A minibinder against a bacterial adenine methyltransferase

The target was a bacterial adenine methyltransferase, an enzyme that adds a methyl group to adenine. The site comprised a helical patch, neighbouring loops and two strands, the second near the C-terminus.

Target sequence: MYSSHTDCWATPQAFFDQLNGEFGFTLDVCATAENAKCSAFFSPEVDGLVQQWTGICWMNPPYGRSIGRWVQKAFESAMGNGATVVCLLPARTDTRWWHDYCMSAQEIRFVKGRLRFGGGENSAPFPSAIVVFRPNASTTGVLEISAINNNGGAK

Starting 72-residue binder: MDEARVTLPPVDLTVRPEGDRIRIEIDFHDDPEAERRIRQLIVEALQDVDEPELRNPKAVARRARAYLEARR

The two are predicted to dock like this:
């Protein structure tokens, strides 16, 4: 009936459209047919964690205990499979997965304000960040940071 | 905005604008552990910064220095 396992925080469409205009996403690695942001997507039945990620990927993973596995997969897909992976994550910079993987990303964008994820009337209880993993790019000694409007939080 | 340079022992930072982003170059003097540590602290220092300040290299550099000094 309920689902504490509804760690699925569906991406606000306006926020996605802003990024899609910039990146041109070709694959949504974690979606359902009802909420997919790309015509090509991996569903729970297929399980994006065991797939090859290619092209320009959008990743909005479940925000539960498995989030680190998704972030690891995003990092590995960029480094080893030539993907660009743009991740929408909670800005929990004190977590192991943030230190282990997000600190190797080429770009981090802090979302201004709190996103209103799909289905909910209230803003998320956490700040969000966009973490961009680019293929085969060295990040040693370089960090690109910006802020991005949340569009979906505007009223 | 002109770039800003700041020493944050054991590294040196150059902060410069890069389009609508800020680019931070970390000269870690062949100490990659320091680079990783400073990179994380910079992210922590900047995650709550207002956008106008985040576009200002001198403000970013000042914020990073203040954050690190407060955590010594």
């Amino acid at each position: 009936m309920y689902s504490s396992h509804t760690d699925c925080w569906a991406t606000p469409q306006a926020f996605f459209d802003q990024l899609n205009g910039e990146f041109g996403f070709t694959l949504d690695v974690c979606a359902t047919a009802e909420n997919a942001k790309c015509s090509a997507f991996f569903s729970p039945e297929v399980d994006g964690l065991v797939q090859q990620w290619t092209g320009i990927c959008w990743m909005n993973p479940p925000y539960g205990r498995s989030i680190g596995r998704w972030v690891q997969k995003a990092f590995e897909s960029a480094m080893g499979n030539g993907a660009t992976v743009v991740c929408l994550l909670p800005a929990r910079t004190d977590t192991r997965w943030w230190h282990d993987y997000c600190m190797s990303a080429q770009e981090i964008r802090f979302v201004k304000g709190r996103l209103r994820f799909g289905g909910g009337e209230n803003s998320a209880p956490f700040p969000s960040a966009i973490v961009v993993f680019r293929p085969n790019a060295s990040t040693t000694g370089v960090l690109e940071i910006s802020a991005i409007n949340n569009n979906g939080g505007a009223k | 905005m002109d770039e800003a340079r700041v020493t944050l022992p054991p590294v040196d930072l150059t902060v410069r604008p890069e389009g609508d982003r800020i680019r931070i170059e970390i000269d870690f003097h062949d100490d990659p552990e320091a680079e990783r540590r400073i990179r994380q602290l910079i992210v922590e220092a900047l995650q709550d910064v207002d956008e106008p300040e985040l576009r200002n290299p001198k403000a970013v550099a000042r914020r990073a220095r203040a954050y690190l000094e407060a955590r010594r």

The binder's third strand paired with the target's C-terminal strand, and its first helix lay alongside. All structures and effects on binding were computed from a model of the interface, not measured. Each variant was compared with the parent, the best design up to that point. Mutations were always in the binder, and target residues are labelled as such.

Variant 1. Ile24, in the third strand, was changed to Ala. Its backbone had hydrogen-bonded to target Leu143. Predicted affinity decreased sharply. Ala24 only grazed target Leu143 and Glu144, and Ile22 lost its hold on target Ile145. The larger side chain may have braced the strand for pairing.

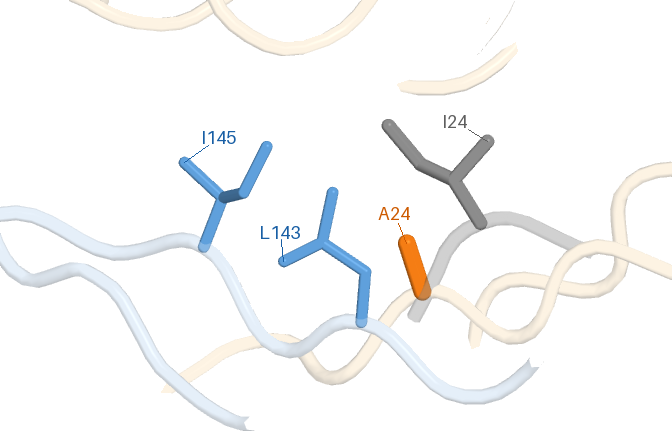
Ile24 to Ala near target Leu143 and Ile145, with the old side chain gray, the new one orange and target residues blue. These views use one predicted model apiece and draw its polar contacts as dashes; the description keeps to bonds found in a majority of the models.

Variant 2. Arg39, in the first helix, became Tyr. It had packed against target Met103 and Leu143 and hydrogen-bonded to the backbone of target Thr139 and Val142. The mutation was predicted to be strongly deleterious. No reliable binding mode emerged, probably because a rigid ring could not replace arginine's reach and multiple hydrogen-bond donors.

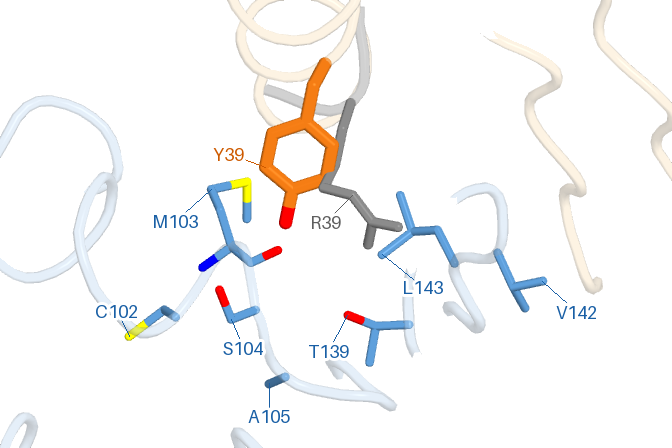
Arg39 to Tyr, overlaid on the parent's pose, with target Met103, Thr139, Val142 and Leu143.

Variant 3. Val15 to Phe, in the second strand, was combined with Gln47 to Met, in the first helix. Val15 had no stable target contact, while Gln47 hydrogen-bonded to target Thr93 and lay against target Phe110. The pair was expected to enhance affinity and was carried forward. Met47 packed against both residues, Ile24 gained contact with target Ile145, and Phe15 stayed off the interface. A flexible nonpolar side chain plausibly suited the aromatic patch, although neither mutation was tested alone.

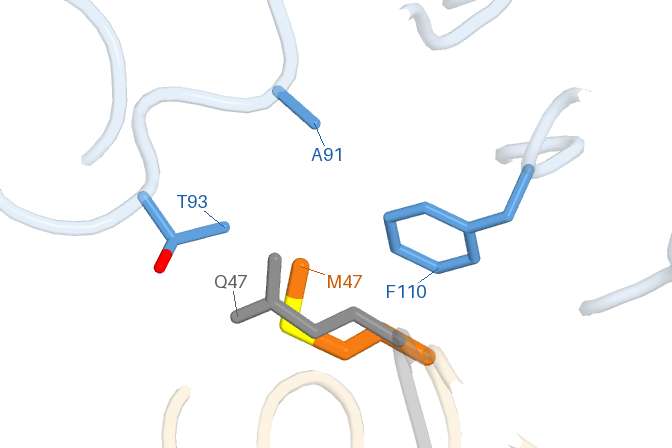
Gln47 to Met beside target Ala91, Thr93 and Phe110.

Variant 4. Gln40, in the first helix, was shortened to Asn. It had hydrogen-bonded to the target Thr93 backbone and rested on target His99 and Met103. The change was predicted to be neutral and was not kept. Asn40 retained the packing but bonded to target Trp98 and His99 instead, apparently an even exchange.

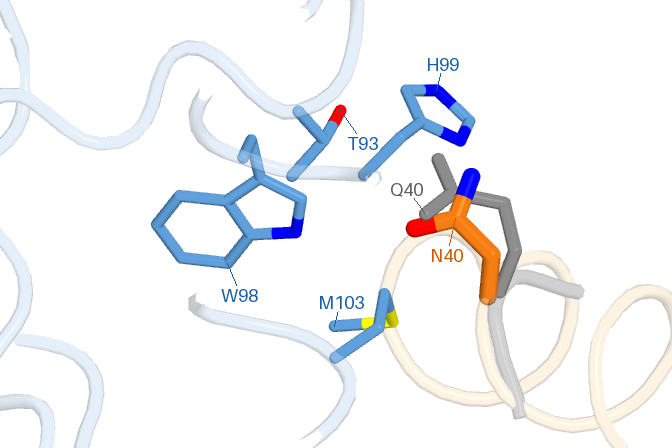
Gln40 to Asn among target Thr93, Trp98, His99 and Met103.

Variant 5. Arg39 to Gln was paired with Glu51 to Asp, in the second helix. Arg39 had engaged target Met103, Leu143 and the Val142 backbone, while Glu51 only brushed target Lys112 and Ala147. A large predicted loss followed. The complex could not be modelled with confidence. Given variant 2, removing the arginine was the likelier cause.

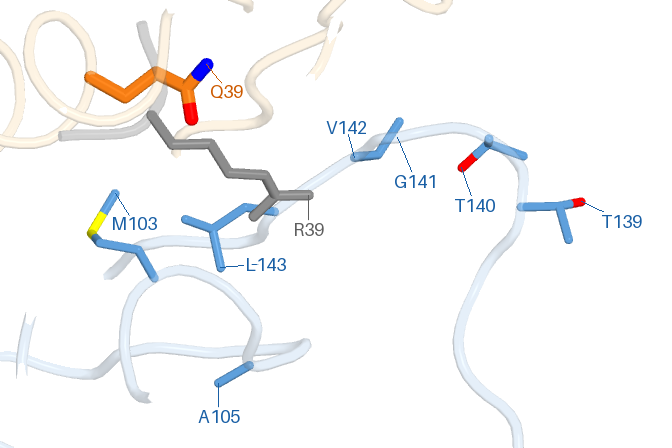
Arg39 to Gln with target Met103, Val142 and Leu143.

Variant 6. Arg21 to Glu and Ile22 to Val, in the third strand, accompanied Glu35 to Gln, in the first helix. Arg21 had formed salt bridges with target Glu22, Glu107 and Glu144, Ile22 had paired with target Ile145, and Glu35 had bonded to the target Gly141 backbone. The set was expected to reduce affinity greatly. The strand slipped register, so that Ile24 paired with target Ile145 and Ile26 with target Leu143. Glu21 and Val22 kept only marginal contacts, while Gln35 bonded to the backbone of target Thr139 and Gly141. Repulsion between Glu21 and the acidic cluster may have driven the shift.

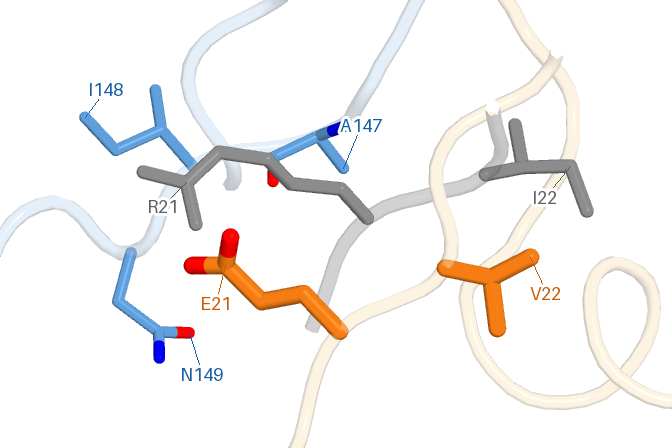
Arg21 to Glu and Ile22 to Val, with the parent overlaid on the new pose, near target Ala147, Ile148 and Asn149.

Variant 7. Arg36, in the first helix, became Lys. It had lightly touched target His99, Asp100 and Ser104. Predicted affinity was essentially unchanged, and the parent stood. Lys36 bonded to the target Asp100 backbone and packed against target Met103, suggesting that either long, basic side chain could serve.

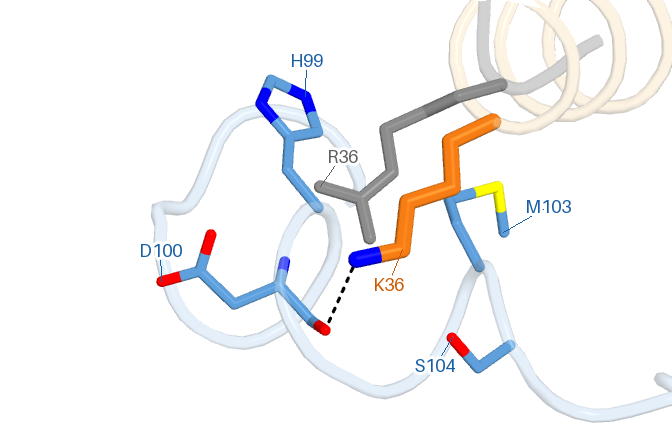
Arg36 to Lys facing target His99, Asp100, Met103 and Ser104.

Variant 8. Arg21 was changed to Lys. It had bridged to target Glu22, Glu107 and Glu144, close to the like-charged target Arg109. Predicted affinity increased, and this variant became the parent. Lys21 kept the salt bridges to target Glu107 and Glu144 and lay near target Arg109 and Arg134. Its smaller charged group may have fitted this mixed-charge patch better, though the contacts showed no clear advantage.

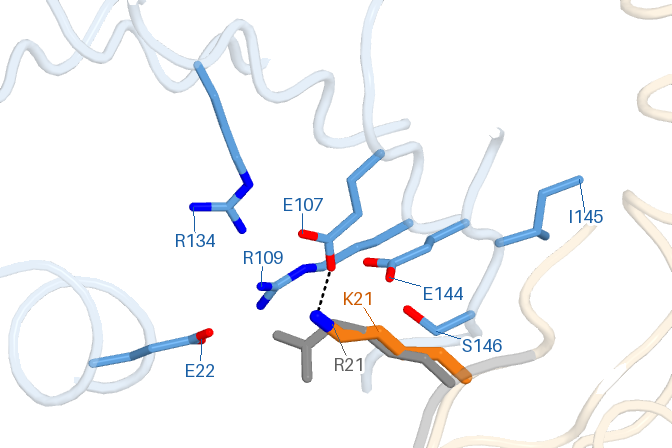
Arg21 to Lys among target Glu22, Glu107, Arg109, Arg134 and Glu144.

Variant 9. Arg23 to His and Ile24 to Gln altered adjacent strand positions. Arg23 had packed against target Val142 and formed a salt bridge with target Glu144, while Ile24 had paired with target Leu143 and touched target Ile145. The pair was predicted to diminish binding severely. No dependable pose was found. Losing the charge or making position 24 polar could each have contributed, the latter consistent with variant 1.

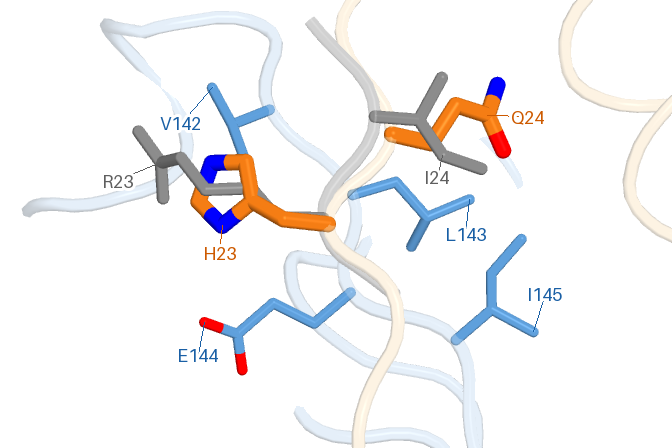
Arg23 to His and Ile24 to Gln along target Val142, Leu143, Glu144 and Ile145.

Variant 10. Glu25 to Asp and Ile26 to Tyr, in the third strand, were combined with Met47 to Gln. Glu25 had skimmed target Gly141 and Val142, Ile26 had paired with target Gly141, and Met47 had covered target Thr93 and Phe110. Predicted affinity fell steeply. Asp25 remained peripheral and Tyr26 kept the pairing, but Gln47 lost target Thr93, and Arg23 lost its salt bridge to target Glu144. The reversion at position 47 may have explained part of the loss.

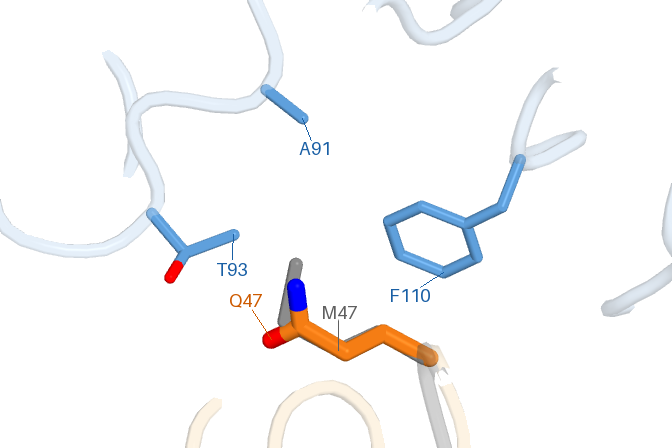
Met47 to Gln beside target Ala91, Thr93 and Phe110.

Variant 11. Ile26 to Tyr was combined with Gln40 to Asn. The old residues had bonded to the backbone of target Gly141 and Thr93, respectively, and Gln40 had also touched target Met103. The pair was predicted to be neutral and was not adopted. Those contacts persisted, Tyr26 packed against target Gly141 and Val142, Asn40 bonded to target Trp98, and Glu44 reached target Thr93. Both mutations appeared tolerated, with the added contacts perhaps offset by Arg39 leaving target Leu143.

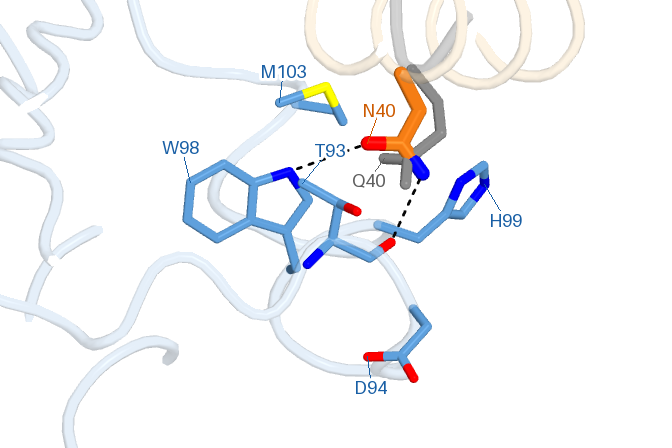
Gln40 to Asn with target Thr93, Trp98, His99 and Met103.

Variant 12. Ile26 to Tyr was paired with Asp27 to Lys. Ile26 had bonded to target Gly141, whereas its strand neighbour Asp27 had no persistent target contact. The combination was predicted to be highly deleterious. Tyr26 made the same contacts as in variant 11 and Lys27 made no lasting ones, so the interface did not explain the result. The charge reversal may have disturbed the binder itself.

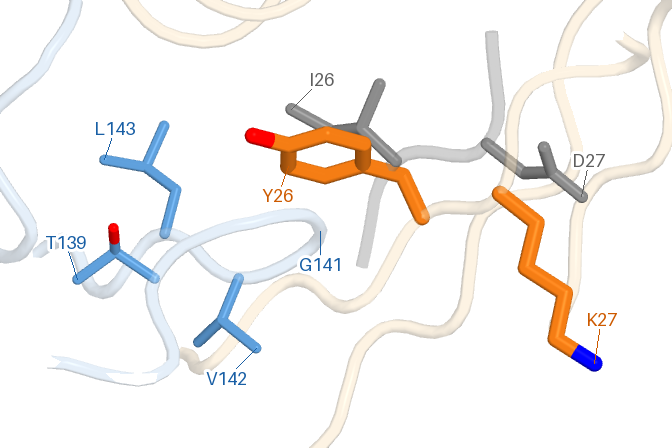
Ile26 to Tyr and Asp27 to Lys near target Gly141, Val142 and Leu143.

Variant 13. Glu25 to Arg was joined by Arg39 to His and Ile42 to Ala, both in the first helix. Glu25 had grazed target Gly141 and Val142, and Ile42 target Ile145. Arg39 had packed against target Met103 and Leu143 and bonded to the backbone of target Ala105 and Val142. The result was a large predicted loss. As with the earlier replacements of Arg39, the binder's placement was uncertain, which implicated that position without excluding the others.

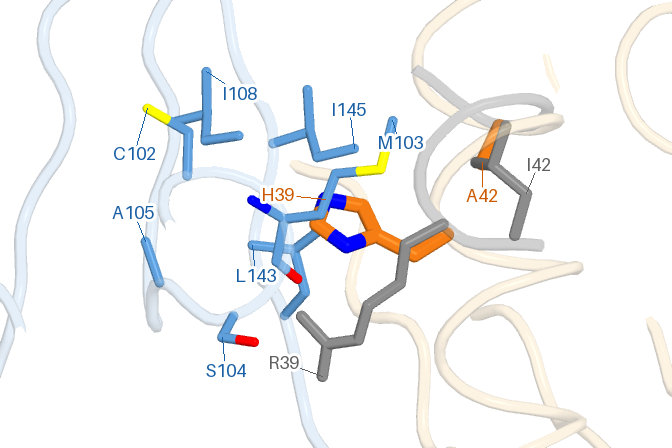
Arg39 to His and Ile42 to Ala with target Met103, Ala105, Leu143 and Ile145.

Variant 14. The first helix received Arg37 to Gln, Ile42 to Val and Met47 to Tyr. Arg37 and Ile42 had lightly contacted target His99 and Ile145, respectively, and Met47 had packed against target Thr93 and Phe110. The set was expected to reduce affinity substantially. Gln37 made no stable contact, Val42 stayed marginal, and Tyr47 kept only target Phe110. The ring may have fitted less well than methionine, or the smaller Val42 may have loosened the binder's core.

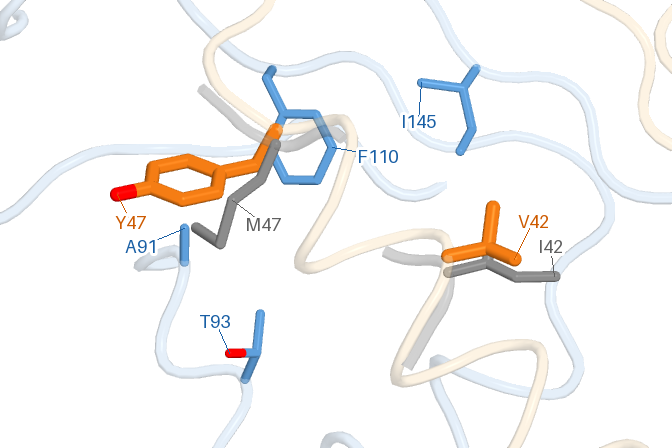
Met47 to Tyr and Ile42 to Val near target Thr93, Phe110 and Ile145.

Variant 15. Thr7 to Glu, in the first strand, was combined with Gln40 to Asn and Glu51 to Ala. Thr7 had been off the interface, Gln40 had engaged target Thr93 and Met103, and Glu51 had formed a salt bridge with target Lys112. The set was predicted to boost binding and was carried forward. Asn40 added a hydrogen bond to target Trp98, Glu44 bonded to target Thr93, and Arg36 to the target His99 backbone. Glu7 stayed clear of the target, and Ala51 merely grazed target Ala147. Because Asn40 had been neutral before, the gain probably involved the other mutations.

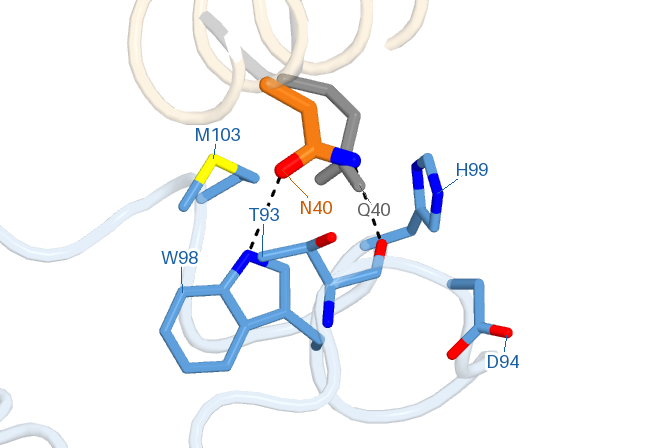
Gln40 to Asn amid target Thr93, Asp94, Trp98, His99 and Met103.

Variant 16. Ile22 to Ala accompanied Arg36 to Leu and Glu44 to Asp, both in the first helix. Ile22 had paired with and packed against target Ile145, Arg36 had engaged target His99 and Met103, and Glu44 had bonded to target Thr93. Predicted affinity decreased markedly. Ala22 kept only its backbone pairing, Leu36 and Asp44 scarcely reached the target, and Asn40 lost its hydrogen bonds. The shorter side chains probably weakened the strand and helix contacts together.

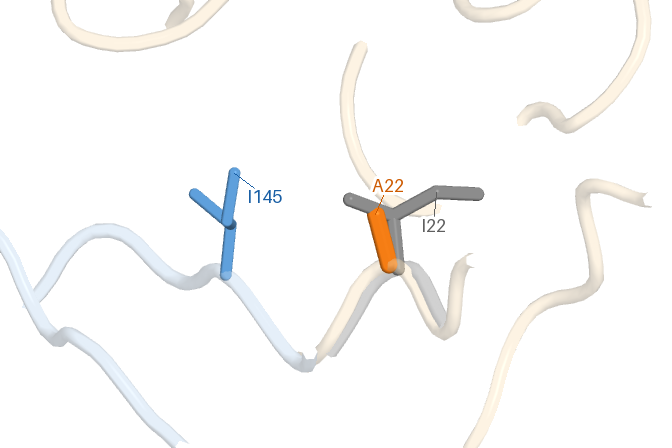
Ile22 to Ala opposite target Ile145.

The best design was variant 15, whose predicted affinity was far above that of the starting binder and whose interface was modelled with confidence. It carried Thr7 to Glu, Val15 to Phe, Arg21 to Lys, Gln40 to Asn, Gln47 to Met and Glu51 to Ala.

Final sequence: MDEARVELPPVDLTFRPEGDKIRIEIDFHDDPEAERRIRNLIVEALMDVDAPELRNPKAVARRARAYLEARR

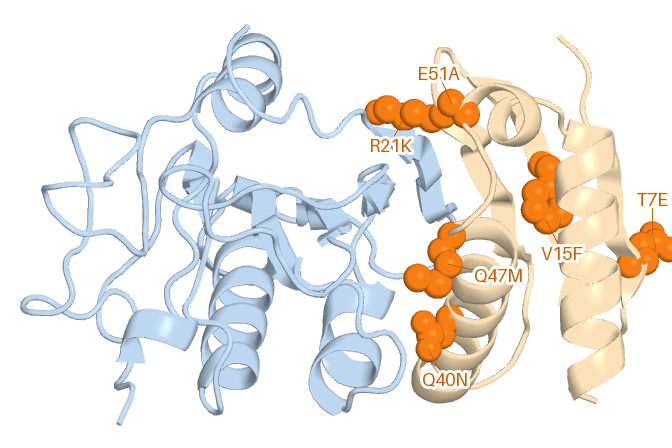
The final complex, with the target pale blue, the binder pale orange and side chains that differ from the start as orange spheres.

The predictions favored a binder strand paired through positions 22, 24 and 26 with target Ile145, Leu143 and Gly141. They favored isoleucine at 22 and 24 and tolerated tyrosine at 26. Basic residues suited the target's Glu107 and Glu144, with lysine preferred at 21 and arginine retained at 23.

On the helix, the predictions favored Arg39 reaching the target backbone, a long basic residue at 36, either amide at 40 and Glu44 beside target Thr93. Nonpolar Val43 and Met47 covered target Phe110, while Leu46 and Leu54 covered target Ile145. The clearest changes to avoid were replacing Arg39 and truncating Ile24. Evidence from combined mutations also argued against an acid at 21, a smaller residue at 22, lysine at 27, and glutamine or tyrosine at 47.